# Designing a nanobody against an anti-sigma factor antagonist

An arginine projects from a helix of the target, an anti-sigma factor antagonist from an Acidobacteriota bacterium, with an asparagine to one side and a nonpolar patch to the other. The starting binder, a 118-residue nanobody, is modelled across this site. All structures and binding outcomes here are computed predictions, not measurements.

Target sequence: MEVIKEKRTDLTFLYLKGRLDAENAKSLEENLLKLIDEGARQMIVDCSKIDFINNAGLRVLLSVAKRLTKLDGRLALHSPSPIAKQIFDSSGFGMVARIYDTREEAAANVAHSGLLSSADNLQKILKNDN

Starting nanobody: QVQLVESGGGLVQAGGSLRLSCAASRSVSSLFLMGWYRQAPGKQRELVADITGAGGTEYADSVKGRFTIARDNAKNTAYLQMNSLKPEDTAVYYCNAMVFEGGLEDLWGQGTQVTVSS

Structure prediction before any mutation:
Amino acid sequence: MEVIKEKRTDLTFLYLKGRLDAENAKSLEENLLKLIDEGARQMIVDCSKIDFINNAGLRVLLSVAKRLTKLDGRLALHSPSPIAKQIFDSSGFGMVARIYDTREEAAANVAHSGLLSSADNLQKILKNDN
Amino acid sequence: QVQLVESGGGLVQAGGSLRLSCAASRSVSSLFLMGWYRQAPGKQRELVADITGAGGTEYADSVKGRFTIARDNAKNTAYLQMNSLKPEDTAVYYCNAMVFEGGLEDLWGQGTQVTVSS
């Protein structure tokens, strides 16, 4: 399992490659939790090169999603490989993390969630501007 | 509150069998994973077996071929059939479930002792 990180503004982009199984689940979890400890909150994961996910891998992704939700962050996934898509669909993983077809859709929707929070502030600004 | 209720532990001679049960106290919206971990004195808690909502199973290498995990969806219950027990299987067994019920929850039972005498 290979993890590549990219941080742009307040978004953390991750790229997972290979197998997510019992052999690498602990290392992956430690890496992702470390990013969260360092301040990552909006984590967007490219799933296009995932070859395999088993129960150990699913548990890591569930645990990360739970941790982010408690910190008012979110886990979003995009571009699932056919194997990853089948596992996410059959497990119902979409209930805990939104799964997008493309990186652009994921990034736009995470930014839109931030804009919705800013919409409340914008309403206050509009009232004050008269 | 969803709680996990465990049963079925005890003392058994080597080569014997036990069946553990773990029941959710009520229905949940989604069950992602349910299974057992065990912890022997002085050791870290380790996965024994788990099962997804879709029925996919995984086992620790040390129990493959001897233990079988299954679900009864109608009863919100998982079962761990433990055959050919060895003294090395002696531990406290904890049921765990990852569920969605108004949010993602990681639930743990109180643990049940399994003791395998030689």

Numbering runs sequentially along each chain and follows no antibody scheme. Each round makes replacements in the reference, the best design so far, and is judged against it.

1. Assume L33Y is introduced in CDR1. Is binding predicted to drop? Yes, it is, so the starting design remains the reference. Both leucine and tyrosine lie against target N55 and R59, but the surroundings change. Binder D50 loses its salt bridge to that arginine, and binder Y37 and M98 stop packing against it. A new salt bridge from binder D106 and added contacts with target N55 apparently do not compensate. The larger ring probably disturbs the arrangement around the arginine.

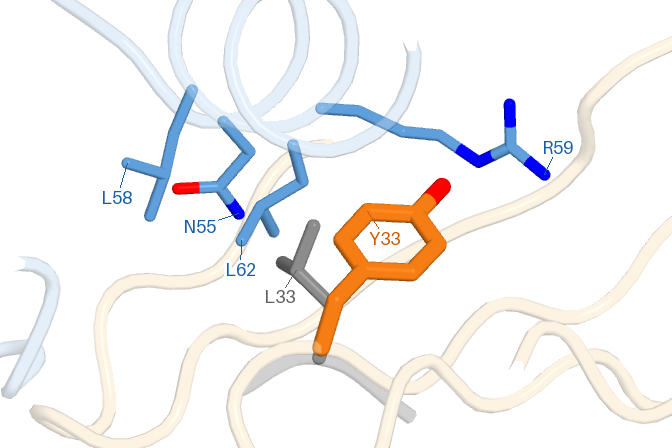
L33Y is shown with the old side chain gray, the new one orange, and target N55, L58, R59 and L62 blue. Dashes in these pictures mark polar contacts in a single prediction; the discussion ignores those that don't recur across predictions.

2. Where does M98L, in CDR3, stand relative to the reference in predicted binding? Far behind, and it is dropped. Methionine rests against target R59 and L62, whereas the leucine variant cannot be placed reliably on the target. Leucine is also nonpolar, so its shorter, branched shape may be the problem, though there are no new contacts to confirm this.

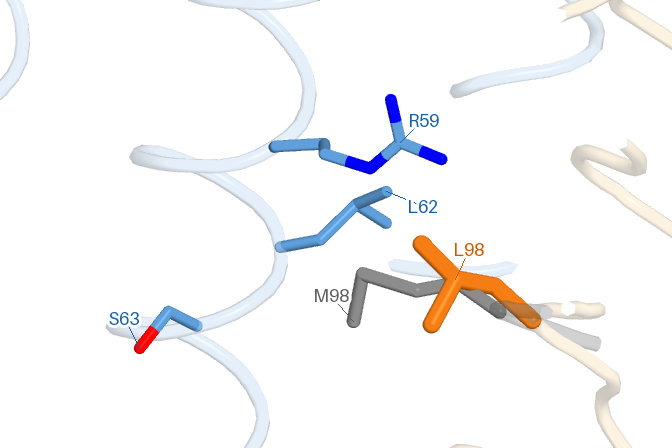
M98L is shown beside target R59, L62 and S63.

3. Is the target expected to be bound less tightly after S30F in CDR1? No, more tightly. Serine only grazes target M95, while phenylalanine settles against S91, G92 and M95 of the target. Glycine has no side chain, so it leaves backbone exposed for a flat ring to cover, next to a nonpolar methionine. Covering this surface probably explains the gain. S30F is carried forward in the new reference.

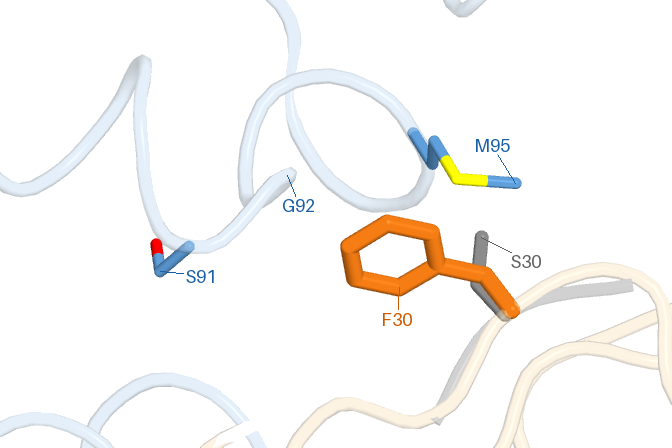
S30F is shown with target S91, G92 and M95.

4. Assume T52S/G56S/M98F is introduced. Is binding predicted to drop? No, it stays about level, and the reference is unchanged. In CDR2, position 52 remains marginal, and position 56 keeps its backbone hydrogen bond to target N55. In CDR3, phenylalanine reaches target S63 as well as the L62 that methionine meets. Binder L33 and L104 gain packing, while binder F32 loses target M95. An aromatic ring seems acceptable at 98, although opposing effects could be cancelling.

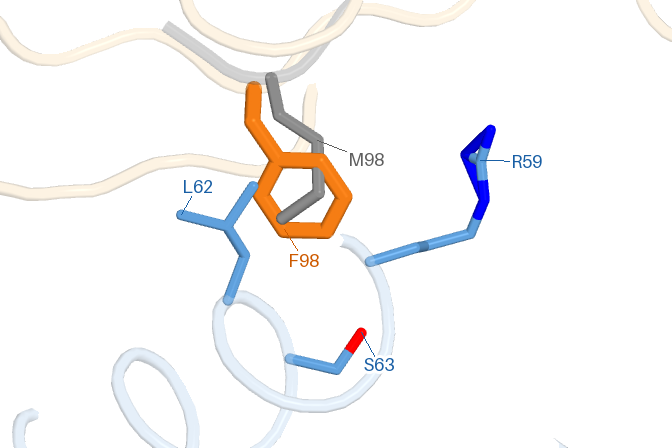
M98F is shown near target R59, L62 and S63.

5. Where does G56D, in CDR2, stand in predicted binding? About level with the reference, which keeps its glycine. Both residues form a backbone hydrogen bond to target N55. That bond needs no particular side chain, which may be why an added charge matters so little.

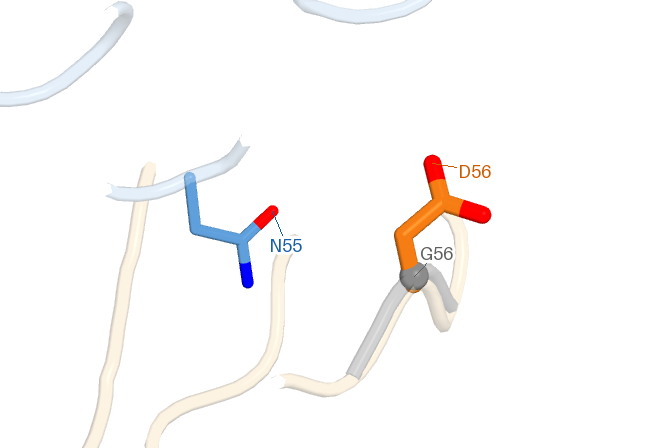
G56D is shown next to target N55.

6. Is the target expected to be bound less tightly after G53A in CDR2? No, about as tightly, and the replacement is not kept. Glycine has no persistent contact, and alanine only brushes target S90. Binder D50 gains a backbone hydrogen bond to target N55 without evident benefit. A methyl group at this edge probably buries too little to matter.

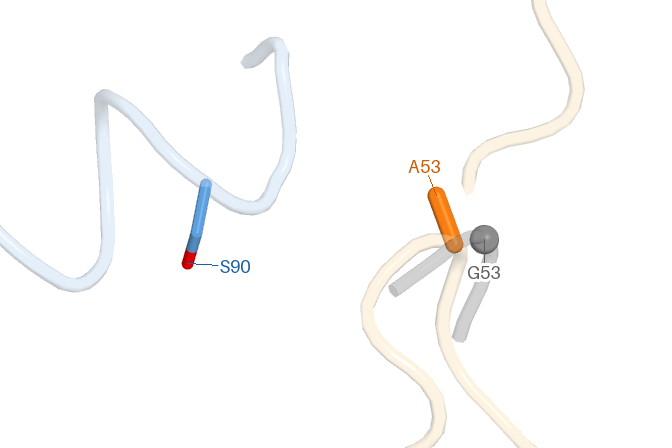
G53A is shown near target S90.

7. Assume F30Y/G56A/L104Q is introduced. Is binding predicted to drop? Yes, sharply, so the reference stands. Tyrosine 30 keeps target M95 but leaves S91 and G92 for V96, while alanine 56 preserves the backbone bond. In CDR3, leucine 104 lies against target L62, K66 and V96, whereas glutamine offers only a backbone hydrogen bond to K66. Other contacts shift too, with binder T52 gaining target S91 and binder F32 and F100 losing target M95. Lost nonpolar packing at 104 is a plausible cause, but this round does not isolate it.

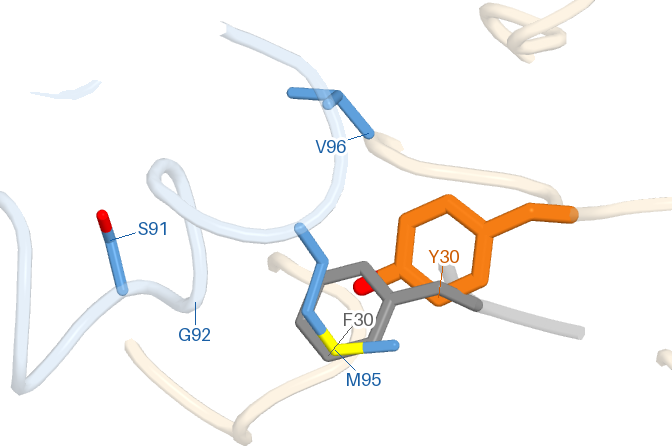
F30Y is shown with target S91, G92, M95 and V96.

8. Where does F30W/G56D/E105Y stand in predicted binding? Roughly level with the reference, so none is kept. Tryptophan covers the same target S91, G92 and M95 as phenylalanine and adds a hydrogen bond to the S91 backbone. Position 56 keeps its backbone bond, and position 105 in CDR3 still only skims target K66. The surface facing position 30 seems to have room for a larger ring, with no clear reward for it.

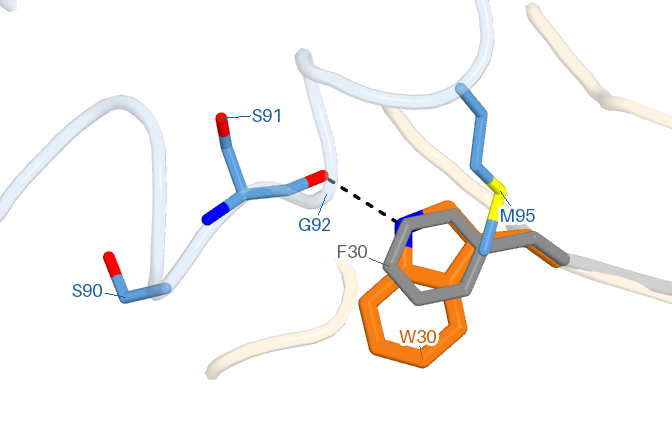
F30W is shown beside target S90, S91, G92 and M95.

9. Is the target expected to be bound less tightly after D50Y/L104F/D106H? Yes, far less tightly, and the set is discarded. In the reference, D50 in CDR2 hydrogen-bonds to target N55 and pairs with the charge of target R59. Binder L104 meets target L62, K66 and V96, while binder D106 is peripheral. The variant has no dependable modelled placement. Removing the salt bridge and enlarging residue 104 could each contribute.

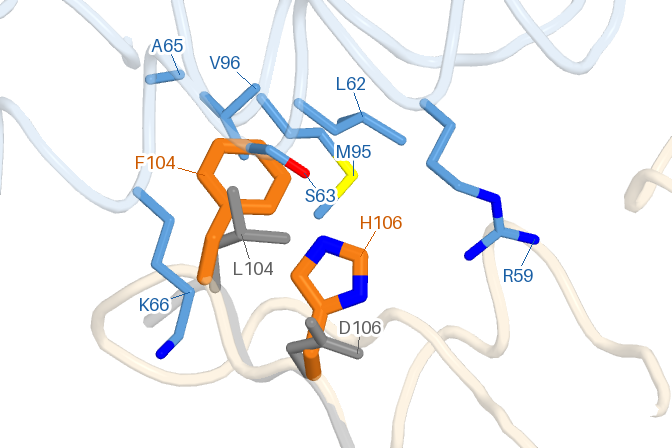
L104F and D106H are overlaid on the reference pose, with target residues including R59, L62, K66 and V96.

10. Assume F30Q/F32K/T52Q is introduced. Is binding predicted to drop? Yes, by a wide margin, and the reference holds. Binder F30 covers target S91, G92 and M95, and its CDR1 neighbour F32 lies against target L62, G92, M95 and V96. Binder T52 makes only glancing contact. No trustworthy complex emerges for the variant, but exchanging both rings for polar or charged side chains probably leaves this largely nonpolar patch without a suitable partner.

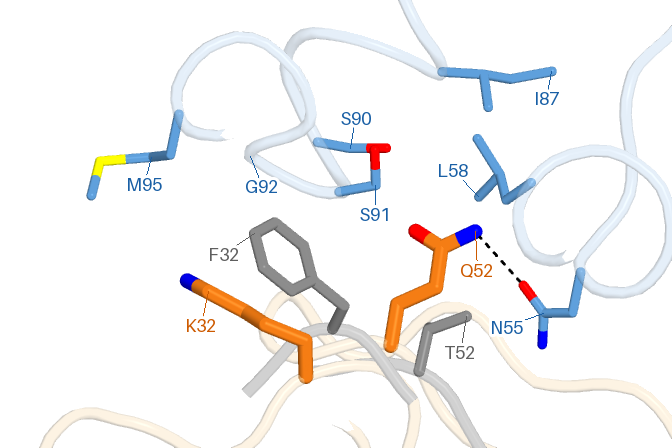
F32K and T52Q are shown with target residues including N55, L58, S91, G92 and M95.

11. Where does F32K/I51H/E105D stand in predicted binding? Far behind the reference, so it is set aside. The variant's binding geometry is uncertain. In the reference, I51 scarcely reaches target N55 and E105 scarcely reaches target K66, while F32 sits on the nonpolar patch. Burying a lysine's charge there would be costly, making F32K the likeliest cause, although I51H might also disturb the nanobody's own packing.

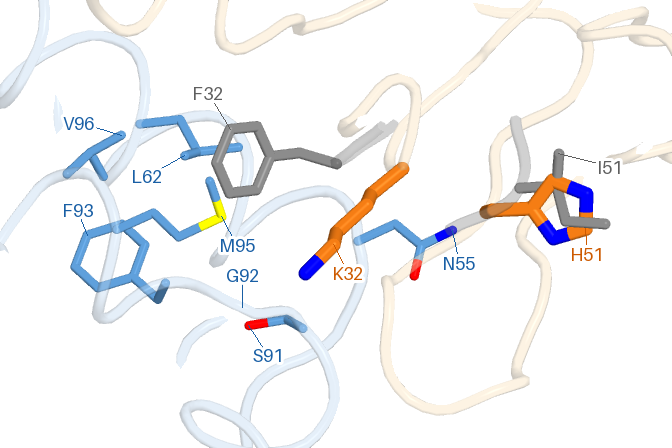
F32K and I51H are overlaid on the reference pose, with target residues including N55, L62, G92, M95 and V96.

12. Is the target expected to be bound less tightly after M98W/F100L/D106E in CDR3? No, more tightly, and all three replacements enter the new reference. Where methionine 98 meets target L62, tryptophan spans R59, L62, S63 and K66 along the helix. Leucine 100 keeps target M95 but gives up V96, and position 106 stays peripheral. Binder L104 gains target A65, while target R59 loses packing from binder Y37 and a hydrogen bond from binder N96. The broad indole ring may suit the long aliphatic stems of arginine and lysine, but the gain can be credited only to the set.

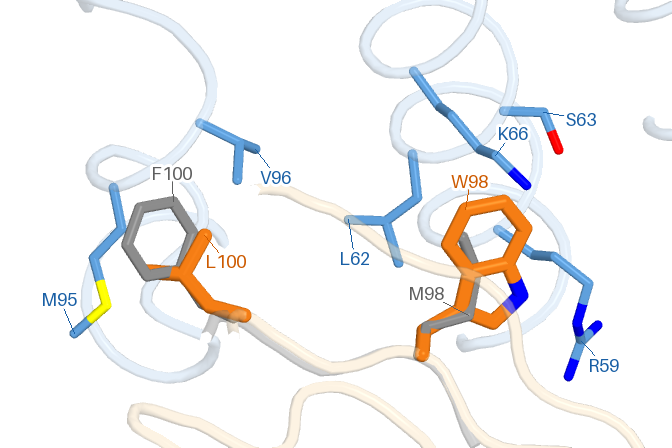
M98W and F100L are shown with target R59, L62, S63, K66, M95 and V96.

13. Assume T57L is introduced in CDR2. Is binding predicted to drop? No, it stays about level, and threonine is retained. Either side chain makes only faint contact with target N55, so the added nonpolar bulk presumably has little to cover.

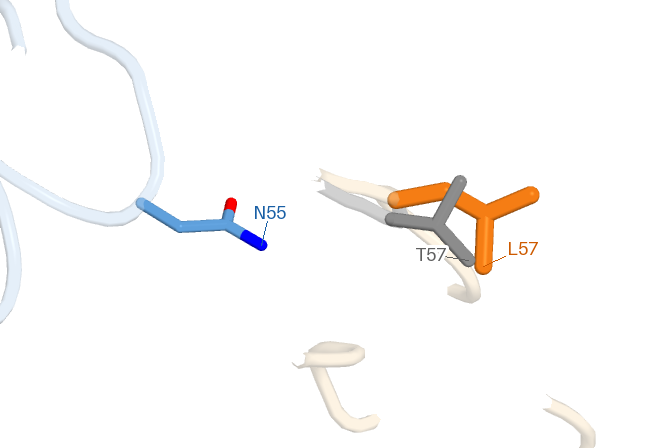
T57L is shown near target N55.

14. Where does L104F, in CDR3, stand in predicted binding? Far behind the reference, so leucine stays. Leucine fits against target L62, A65, K66 and V96, and phenylalanine keeps all but A65. Elsewhere, binder F32 loses target L62, binder L100 loses target M95, and binder L33 trades target L58 for L62. The rigid ring seems to displace its neighbours, suggesting that shape matters here as well as nonpolar character.

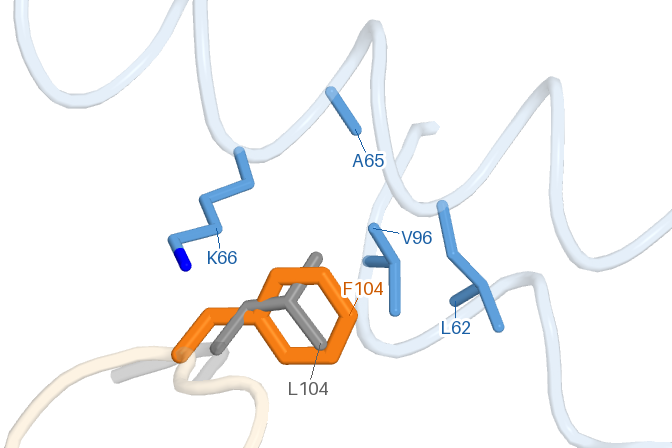
L104F is shown among target L62, A65, K66 and V96.

15. Is the target expected to be bound less tightly after F32I/D50L/L100G? Yes, much less tightly, and the reference is kept. These replacements remove the ring lying on target L62, G92 and V96, the carboxylate engaging target N55 and R59, and a side chain meeting target M95. The variant yields no reliable bound arrangement. Both the polar and nonpolar parts of the interface probably suffer, in unknown proportions.

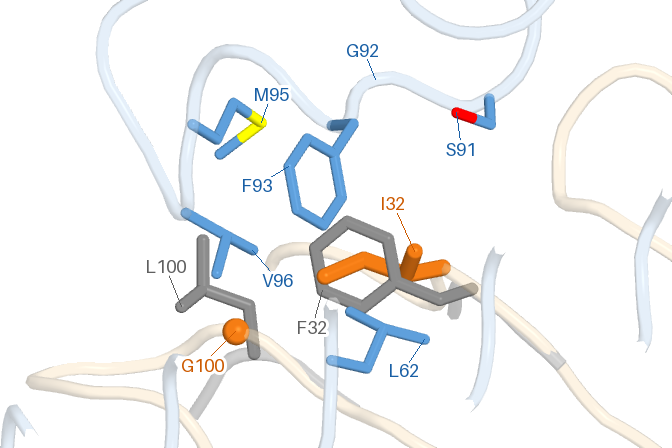
F32I and L100G are shown with target L62, S91, G92, F93, M95 and V96.

16. Assume E58L is introduced in CDR2. Is binding predicted to drop? No, it remains about level, and glutamate stays. Glutamate lies against target N54 and N55, and leucine against target N55 and A56. Binder Y37 regains its packing and binder N96 its hydrogen bond with target R59, without a net advantage. The charge at binder position 58 appears dispensable.

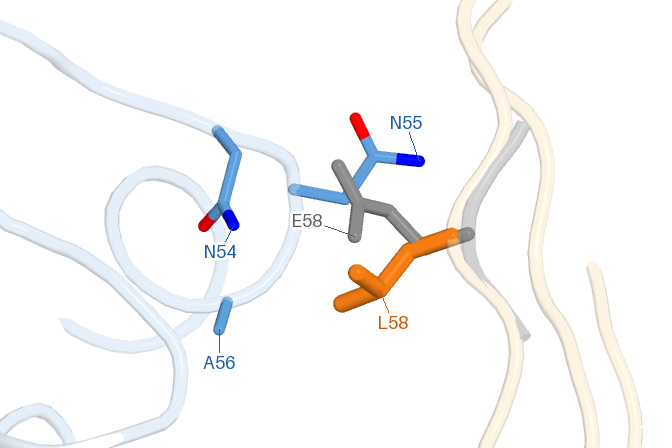
E58L is shown beside target N54, N55 and A56.

The best design overall is the reference established in round 12, carrying S30F/M98W/F100L/D106E. It is predicted to bind far better than the starting nanobody, and its interface is modelled with confidence.

Final nanobody: QVQLVESGGGLVQAGGSLRLSCAASRSVSFLFLMGWYRQAPGKQRELVADITGAGGTEYADSVKGRFTIARDNAKNTAYLQMNSLKPEDTAVYYCNAWVLEGGLEELWGQGTQVTVSS

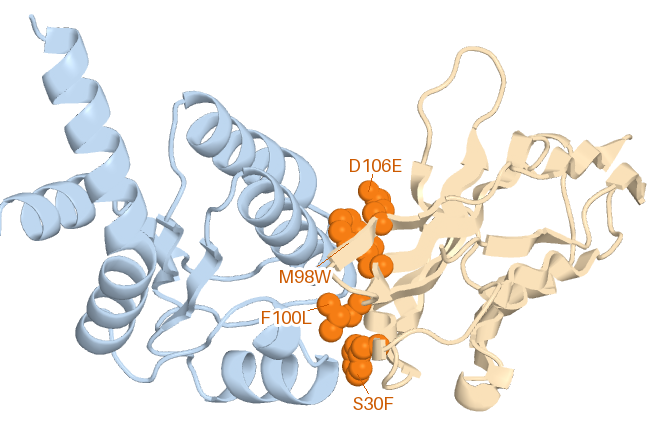
The whole final complex is shown with the target pale blue, the binder pale orange, and side chains that differ from the start as orange spheres.

The predictions favor a binder that covers the target's nonpolar patch while keeping polar partners for its N55 and R59. In CDR1, that means phenylalanine at 30, with tryptophan apparently tolerated, over target S91, G92 and M95. It also means phenylalanine at 32 against target L62, G92 and V96, and leucine at 33 beside target R59. In CDR2, aspartate at 50 supplies the salt bridge and a hydrogen bond. In CDR3, they favor tryptophan at 98 along the helix, accompanied by leucine at 100, and leucine at 104. The cases for binder F32, D50, W98 and L100 rest on combined replacements.

The predictions argue against tyrosine at 33, leucine at 98 and phenylalanine at 104, and less directly against lysine at 32, glutamine at 104 or losing the acid at 50. Binder positions 53, 56, 57 and 58 accept the single replacements tried there, with no predicted gain.